# Recognition of a DUF86 Protein by a Designed Nanobody

The starting design is a 115-residue nanobody (VHH) that has no well-defined position on its target, a DUF86 domain-containing protein from Gammaproteobacteria. All complexes described here are computer models, and the binding outcomes are predicted from them, not measured.

Target sequence: MPDSYYLSAIRLNAKTYQSELNELHDILAQRNLSTFEYRAAERALQVSIETAIGVAKHWAKSLSGMSPSEAYQAFEVISQHQHLNLEQLTNWRKVIGLRNALVHDYLNIDPNIVRSIIAQNYYQQIFDFITQGTRALESV

Starting nanobody: QLQLVESGGGLVQAGGSMRLSCAASRNVEKMYVGWHRQAPGKQRELVAKILIGFPYYADSVKGRFTISRDNTKNTVYLQMNSLKVEDTAVYYCAAKPLGRSDYYWGQGTQVTVSS

Predicted starting complex, target first:
């Protein structure tokens, strides 16, 4: 079980990245992102998804006794214990796919796809999950 | 190798609708898949693309065209509504695997919008 320092650090880091993505969302409402701002968006998305995956693996371990080897398996376990509905699980398959694209196609990813994710607030579900998961991990 | 085969093109009146299909010879779930078009005397231009479920549209078609995919059939669709004469072109399906620079292209399908 992760300790209280780990959970506090996760929440603080998540708050920072959410604030960055919210700021980039507000910028996009008025103008296109600069090259520097765009790279910050990619990094914030990638790190936030990785944070959620880490939380999911700890949470799945607490529910099933075993740490899943793959990211999606962690969300499946959480859904099997009725903490995510089927629509949420399906959405997490898409979010994990996005992380894989960011890692594998970093220099060639279409910036318009990343901009759309930020402009439409698609990233907010990542932080909703981190909040849910860290709260569950605090409970005995 | 990946093969892409377009279908669904033809003649349609302005204001009408048409759906293009792109059948892939294997799973394209983890690829960029999209549609480009080339009007007579013009350069090929991006129309729409989709990655994993996140679409992008050119400004000229936004709100009128919808890209979607059916991973169980390895097929990508372009639903074209409110068609204009300016949409007349050869439409090409294209795919790019993650982590690679090369595009795979279909042979194209003609779309003609009459006034």
């Amino acid at each position: 079980m992760p300790d209280s320092y780990y959970l506090s650090a996760i929440r603080l880091n998540a708050k920072t990245y959410q604030s960055e993505l919210n700021e980039l969302h507000d910028i996009l409402a008025q103008r296109n992102l600069s090259t520097f701002e765009y790279r910050a968006a990619e990094r914030a998305l990638q790190v936030s998804i990785e944070t959620a995956i880490g939380v999911a693996k700890h949470w799945a371990k607490s529910l099933s006794g075993m740490s899943p080897s793959e990211a999606y398996q962690a969300f499946e376990v959480i859904s099997q214990h009725q903490h995510l509905n089927l629509e949420q699980l399906t959405n997490w398959r898409k979010v994990i796919g996005l992380r894989n694209a960011l890692v594998h196609d970093y220099l060639n990813i279409d910036p318009n796809i990343v901009r759309s994710i930020i402009a439409q607030n698609y990233y907010q579900q990542i932080f909703d999950f981190i909040t849910q998961g860290t709260r569950a991990l605090e409970s005995v | 190798q990946l093969q892409l085969v377009e279908s669904g093109g033809g003649l349609v009146q302005a204001g009408g609708s048409m759906r293009l299909s792109c059948a892939a010879s294997r799973n394209v779930e983890k690829m960029y898949v999209g549609w480009h078009r080339q009007a007579p005397g013009k350069q090929r231009e991006l129309v729409a693309k989709i990655l994993i479920g996140f679409p992008y549209y050119a400004d000229s078609v936004k709100g009128r065209f919808t890209i979607s995919r059916d991973n169980t059939k390895n097929t990508v669709y372009l639903q074209m509504n409110s068609l204009k004469v300016e949409d007349t072109a050869v439409y090409y399906c294209a795919a790019k695997p993650l982590g690679r620079s090369d595009y795979y292209w279909g042979q194209g399908t003609q779309v003609t919008v009459s006034s």

Residues are numbered sequentially along each chain, without an antibody numbering scheme. Each step modifies the best design so far and is judged against it.

## 1. I52->W

Tryptophan replaces the binder's I52, a CDR2 residue with no assignable partner on the target. Predicted binding is reduced, and isoleucine stays. Even with the large indole ring, the nanobody's placement remains uncertain, so no contact can explain the loss.

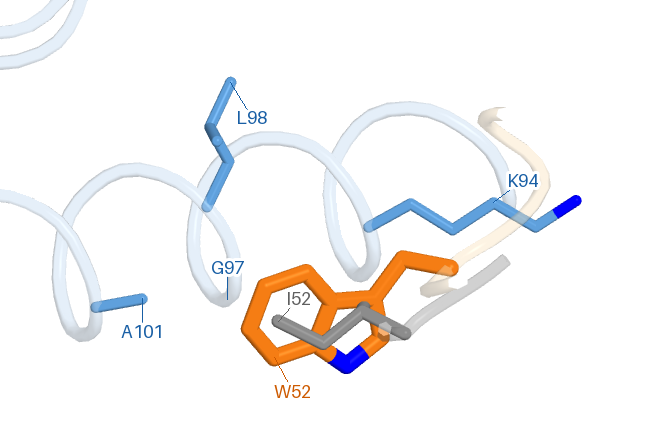
The I52->W substitution, with the old side chain in gray, the new one in orange, and target K94, G97, L98 and A101 in blue. Here and below, any dashes link polar atoms that lie close in one sampled model; the text goes by what most predictions agree on, which may be fewer bonds.

## 2. Y56->D

Binder Y56, also in CDR2 and without defined contacts, trades its aromatic ring for the short, negatively charged side chain of aspartate. The variant underperforms in silico and is set aside. It has no dependable orientation from which to read a cause.

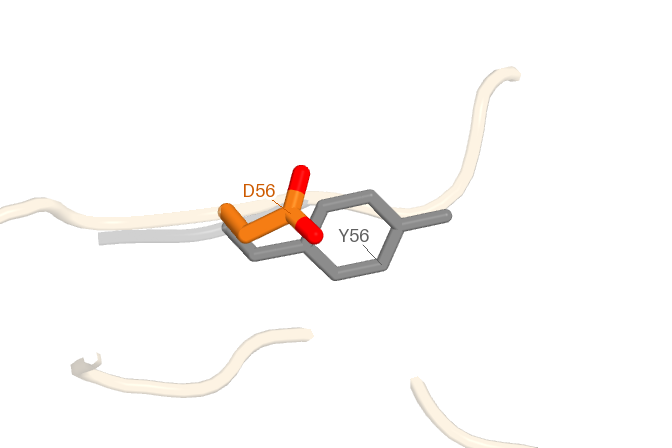
Y56->D, with the old binder overlaid on the new pose and no target residue near enough to draw.

## 3. G99->K

In the binder's CDR3, G99, which has no established partner, becomes lysine. The modelled interaction gets weaker, so glycine is retained. Lysine adds a positive charge and restricts the backbone, but the complex is too poorly defined to show whether either matters.

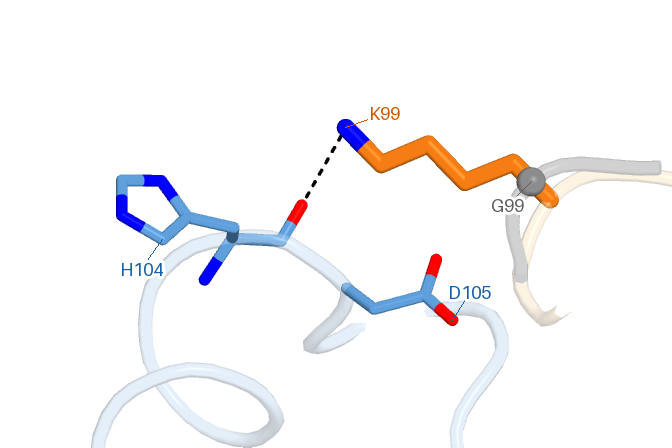
G99->K beside target H104 and D105, with the old binder overlaid on the new pose.

## 4. L98->G

The neighbouring binder residue, L98, likewise has no reliable contacts, and glycine removes its hydrophobic side chain. Predicted binding is essentially unchanged, and the substitution is not adopted. Since neither version settles on the target, this says little about leucine's value in a formed interface.

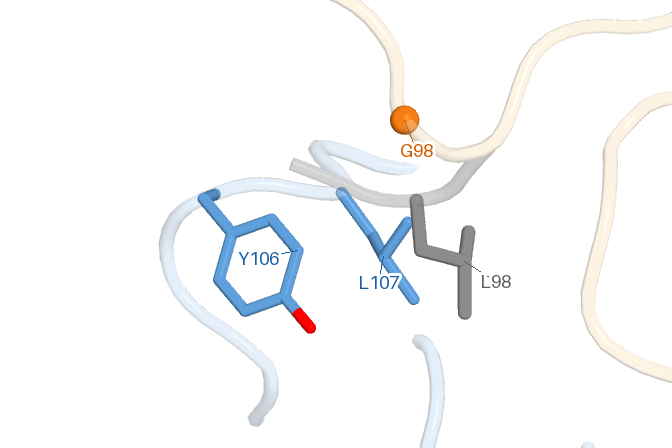
L98->G near target Y106 and L107, with the old binder superimposed on the new pose.

## 5. F54->Q

Glutamine puts a polar amide in place of the ring of F54, a CDR2 residue whose partners are undetermined. This is predicted to destabilize the complex, and phenylalanine is kept. Loss of hydrophobic surface is a possible reason, although the variant offers no trustworthy geometry to confirm it.

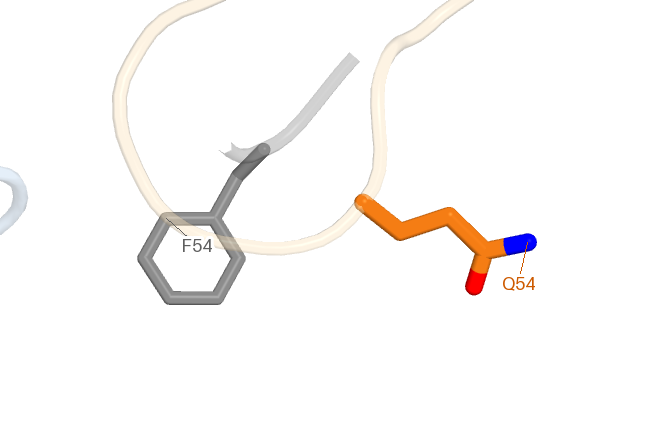
F54->Q, with the old binder overlaid on the new pose and no target residue within drawing range.

## 6. Y32->F

Binder Y32 in CDR1, also without assignable contacts, loses its hydroxyl group to become phenylalanine. The variant is predicted to bind worse and is dropped. Its placement is still unresolved, but because the ring is preserved, the result suggests a role for the hydroxyl, perhaps in hydrogen bonding.

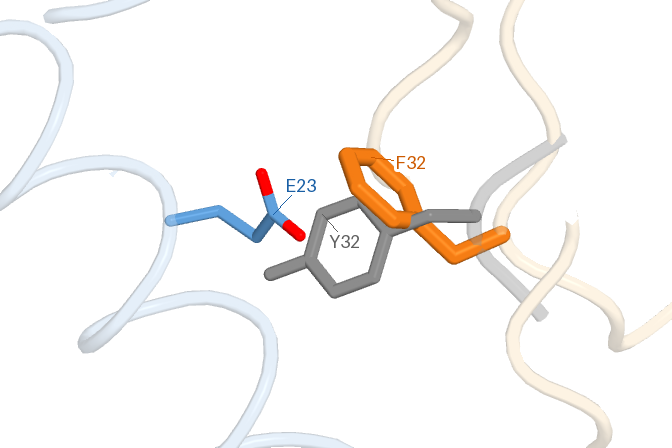
Y32->F near target E23, with the old binder superimposed on the new pose.

## 7. Y56->N

Binder Y56, still lacking a defined partner, is changed to neutral asparagine. Predicted binding is reduced, and tyrosine remains. No clear docking arrangement emerges. As aspartate and asparagine both fall short, losing the tyrosine side chain is a likelier common cause than charge.

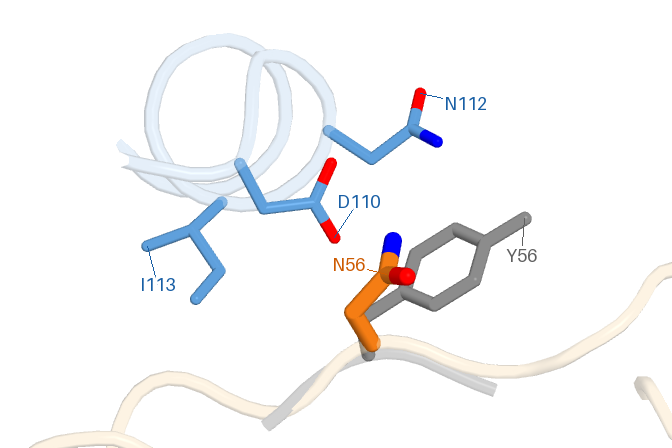
Y56->N with target D110, N112 and I113.

## 8. I52->L

The binder's I52, with no contacts yet established, becomes its isomer leucine. The variant outperforms the starting design in silico and becomes the best design so far.

The nanobody now takes up a well-defined position, with L52 resting against G97 in a target helix. Glycine leaves a shallow patch on a helix surface, and leucine, which branches farther from the backbone than isoleucine, may fit it more comfortably.

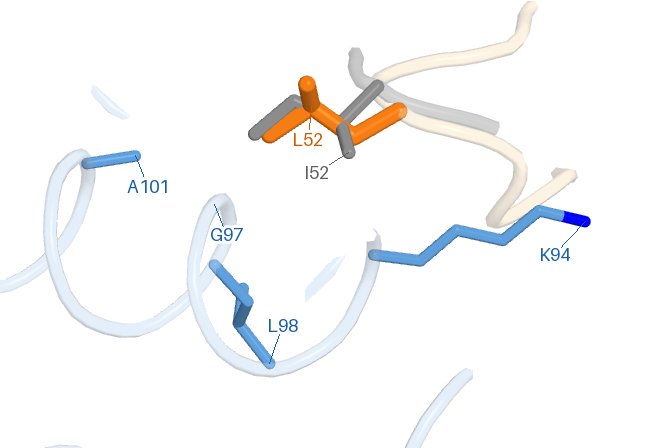
I52->L with target K94, G97, L98 and A101.

## 9. Y56->K

Binder Y56, which now lies against target N112, is replaced by lysine. The modelled interaction gets much weaker, and the substitution is discarded. The nanobody also loses its defined position. Aspartate, asparagine and lysine differ in charge but all lack a ring, suggesting that this site favors a broad, flat packing surface.

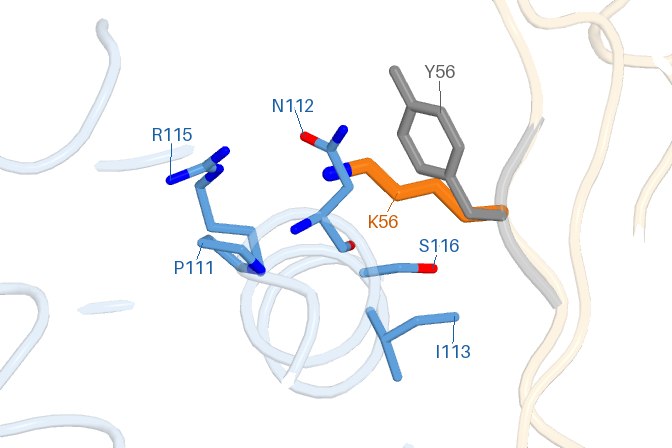
Y56->K overlaid on the earlier design's pose, near target P111, N112, I113, R115 and S116.

## 10. G99->N

Asparagine replaces binder G99, which only grazes D105 and N108 in a target loop. The variant is predicted to bind worse, so glycine stays. The pose becomes uncertain, leaving it unclear whether the amide fits poorly or the altered backbone disturbs CDR3.

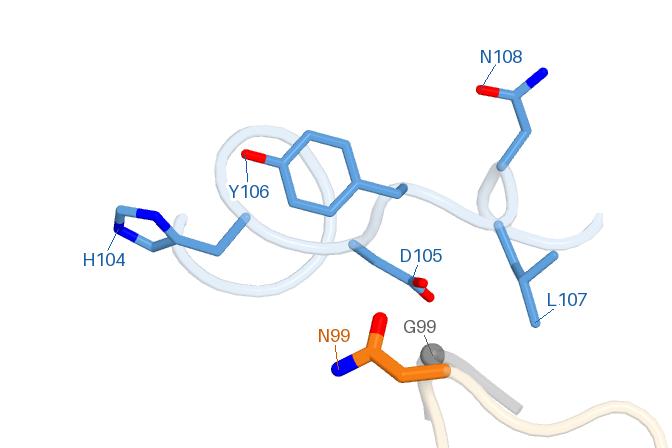
G99->N alongside target residues H104 through N108.

## 11. K96->L

The binder's K96, in CDR3, makes marginal contact with target N108 and is changed to leucine. Predicted binding is sharply reduced, and lysine is retained. The variant cannot be placed reliably. So light a contact hardly explains so large a loss, though a long, charged side chain may suit this polar target loop better than a branched hydrocarbon.

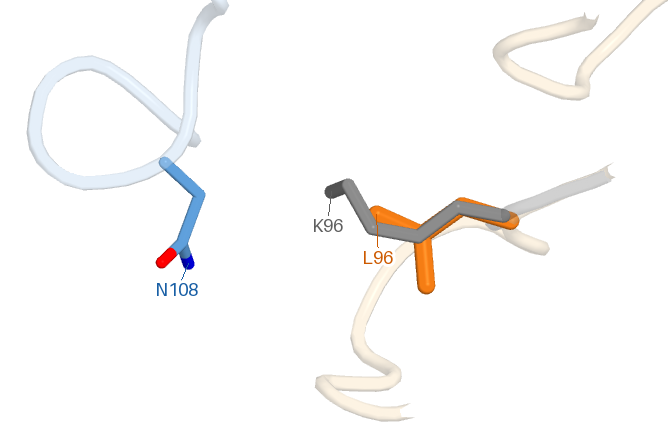
K96->L overlaid on the earlier design's pose, beside target N108.

## 12. L98->G

Glycine again replaces binder L98, which now brushes target A101 and D105. This time the change is predicted to destabilize the complex, and it is not kept. The defined orientation disappears. Leucine may supply a little packing or restrain CDR3, benefits that could have gone unseen in step 4, when there was no settled interface to support.

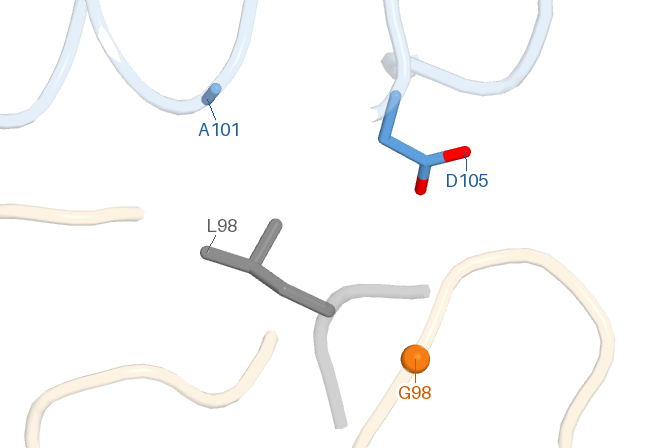
L98->G with target A101 and D105.

## 13. K49->A

Binder K49, in CDR2, contacts target D110 and I113 and forms a salt bridge with D110. Alanine cuts it back to a methyl group. Predicted binding is greatly improved, making this the best design so far.

A49 has only a glancing contact with target I113, but other interactions shift. Binder Y32 now hydrogen-bonds to the side chain of target D110 instead of its backbone, and binder K96 gains a hydrogen bond to the backbone of target N108. The lysine may have obstructed this arrangement. A salt bridge is not necessarily a net benefit, since its charges must shed water and its side chains need room.

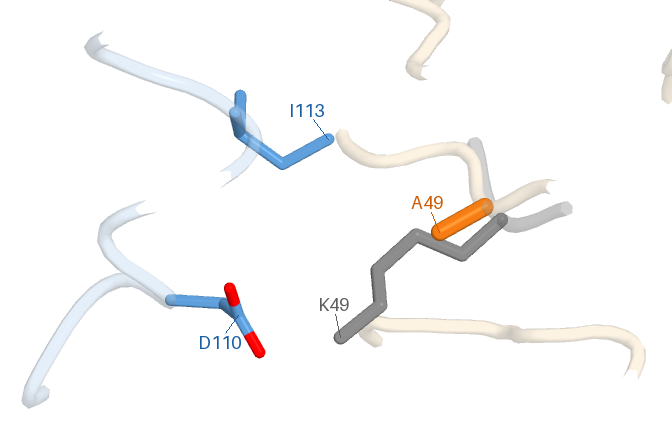
K49->A with target D110 and I113.

## 14. L51->F, L52->I and G99->Y

Three binder residues change together. In CDR2, L51, which lies against target I113, becomes phenylalanine, and L52, over target G97, reverts to isoleucine. In CDR3, G99, now skimming target Y106 and L107, becomes tyrosine. The combination underperforms in silico and is not carried forward.

F51 reaches target A101 as well as I113, and I52 meets target K94 as well as G97. Y99 lies against target H104 and D105, with its backbone hydrogen-bonded to D105. These broader contacts do not explain the loss, and this step alone cannot assign it to any one substitution.

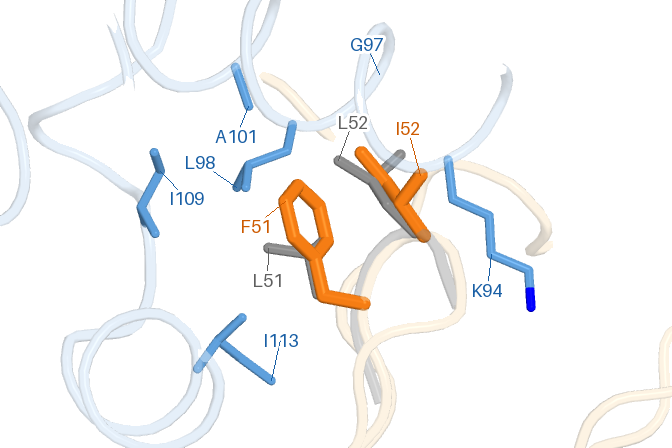
L52->I and L51->F with target K94, G97, L98, A101, I109 and I113.

## 15. G99->Y

Tyrosine is now introduced alone at binder G99, which has only faint contact with target Y106 and L107. The modelled interaction gets stronger, and the variant becomes the best design so far.

Y99 again rests on target H104 and D105 and makes the backbone hydrogen bond to D105. Binder K96 gives up its hydrogen bond to the backbone of target N108, but packs against that residue and gains a salt bridge with target D105. CDR3 thus seems to engage the loop more fully. Lysine and asparagine did not help at position 99 in earlier designs, so the gain probably depends on the particular side chain, its surroundings, or both. The loss in step 14 can now be traced to L51->F, L52->I or their combination.

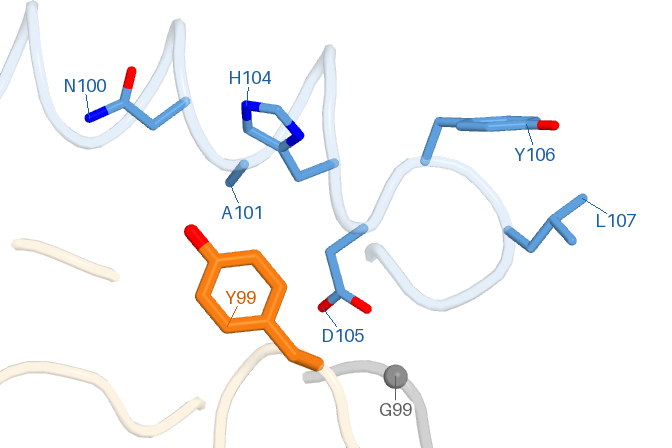
G99->Y with target N100, A101 and H104 through L107.

## 16. L52->W

Binder L52, seated over target G97, is enlarged to tryptophan. The variant is predicted to bind far worse, and leucine stays. No reliable pose survives. Together with step 1, this suggests that an indole is too bulky for a position so close to the target helix.

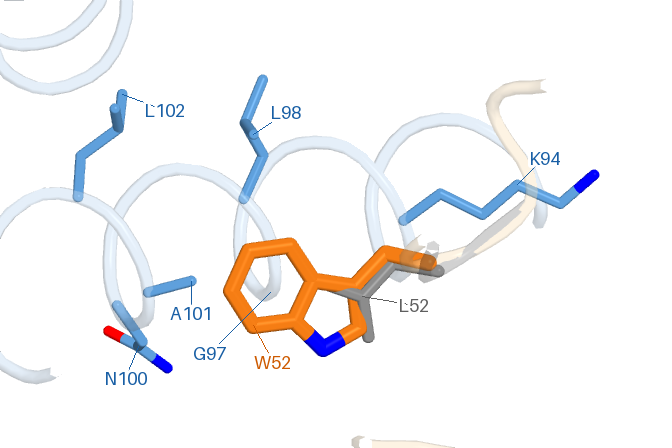
L52->W overlaid on the earlier design's pose, near target K94, G97, L98, N100, A101 and L102.

## 17. L52->S, Y99->R and D102->S

Serine replaces binder L52, which sits on target G97, and arginine replaces binder Y99, which engages target H104 and D105. Binder D102, a CDR3 residue with no persistent target contact, also becomes serine. Together they are predicted to stabilize the complex, and all three are carried forward.

S52 keeps the contact with target G97 and hydrogen-bonds to the backbone of target K94 and L98, which a small hydroxyl-bearing side chain can approach closely. R99 packs against and hydrogen-bonds to target H104, while preserving the backbone bond to D105. Binder L98 also settles against target A101. The new polar contacts plausibly contribute, but this step does not separate the effects of the substitutions.

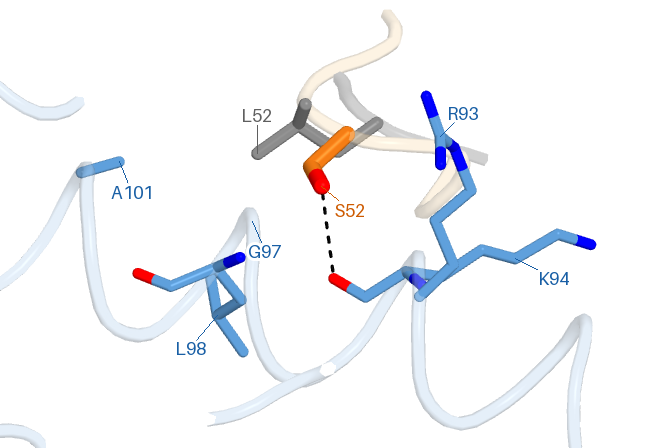
L52->S with target R93, K94, G97, L98 and A101.

## 18. R99->Y

Binder R99, hydrogen-bonded to target H104 and through its backbone to D105, returns to tyrosine while both serines remain. Predicted binding is reduced, so arginine is kept.

Y99 preserves the packing against target H104 and the backbone bond to D105, and binder L51 gains contact with target I109, but the hydrogen bond to H104 is gone. The reversal isolates a benefit of arginine, probably from that bond. Lysine's result in step 3 cautions against crediting positive charge alone. The individual effects of the serines remain unknown.

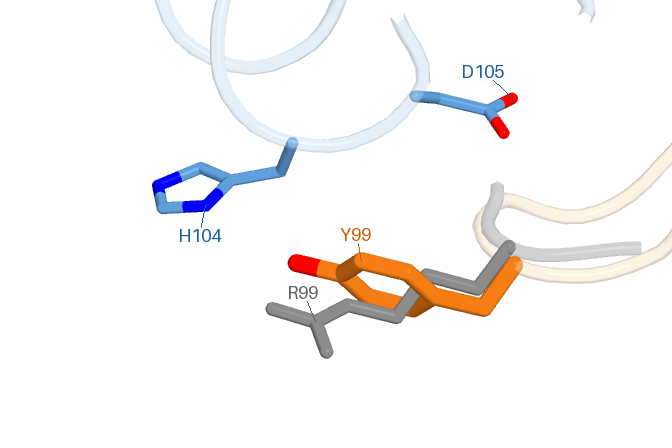
R99->Y with target H104 and D105.

## The final design

The best design overall comes from step 17 and carries K49->A, L52 in place of I52 only as an intermediate on the way to I52->S, G99->R and D102->S. It has a confidently modelled interface and is predicted to bind far better than the starting nanobody.

Final sequence: QLQLVESGGGLVQAGGSMRLSCAASRNVEKMYVGWHRQAPGKQRELVAAILSGFPYYADSVKGRFTISRDNTKNTVYLQMNSLKVEDTAVYYCAAKPLRRSSYYWGQGTQVTVSS

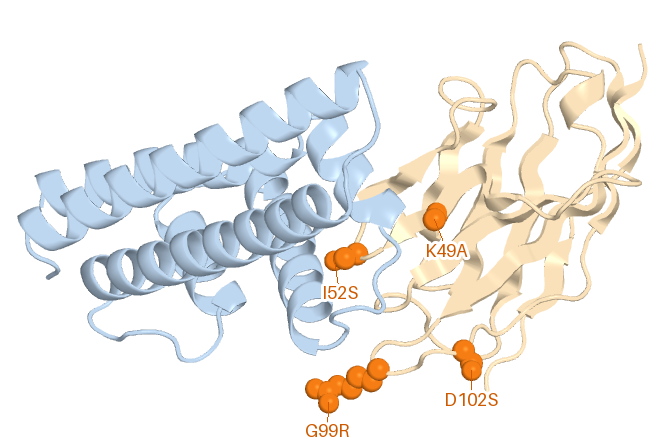
The whole final complex, with the target in pale blue, the binder in pale orange, and side chains that differ from the start as orange spheres.

## What this target wants from a binder

On the target's helices, the predictions favor hydrophobic and aromatic packing from CDR2. Binder F54 lies among target K94, V95, L98, I117 and Y122, binder L51 covers target I113, and binder Y56 rests on target N112 and S116. Opposite target G97, leucine is preferred to isoleucine at binder position 52, and the best combination uses serine to reach the helix backbone.

Around this patch, the models favor matched polar groups. Binder Y32 hydrogen-bonds to target D110, with a small residue at binder position 49 apparently leaving it room. In CDR3, K96 pairs with target D105, L98 packs against target A101 and D105, and R99 hydrogen-bonds to target H104. Binder E29 also forms a salt bridge with target R93, and the backbone of binder P55 bonds to target S116, although neither position was varied.

The predictions argue against tryptophan at binder position 52, lysine at 49, and combining phenylalanine at 51 with isoleucine at 52. They also disfavor giving up the rings of F54 and Y56, the hydroxyl of Y32, the lysine at 96 or, once the interface has formed, the leucine at 98.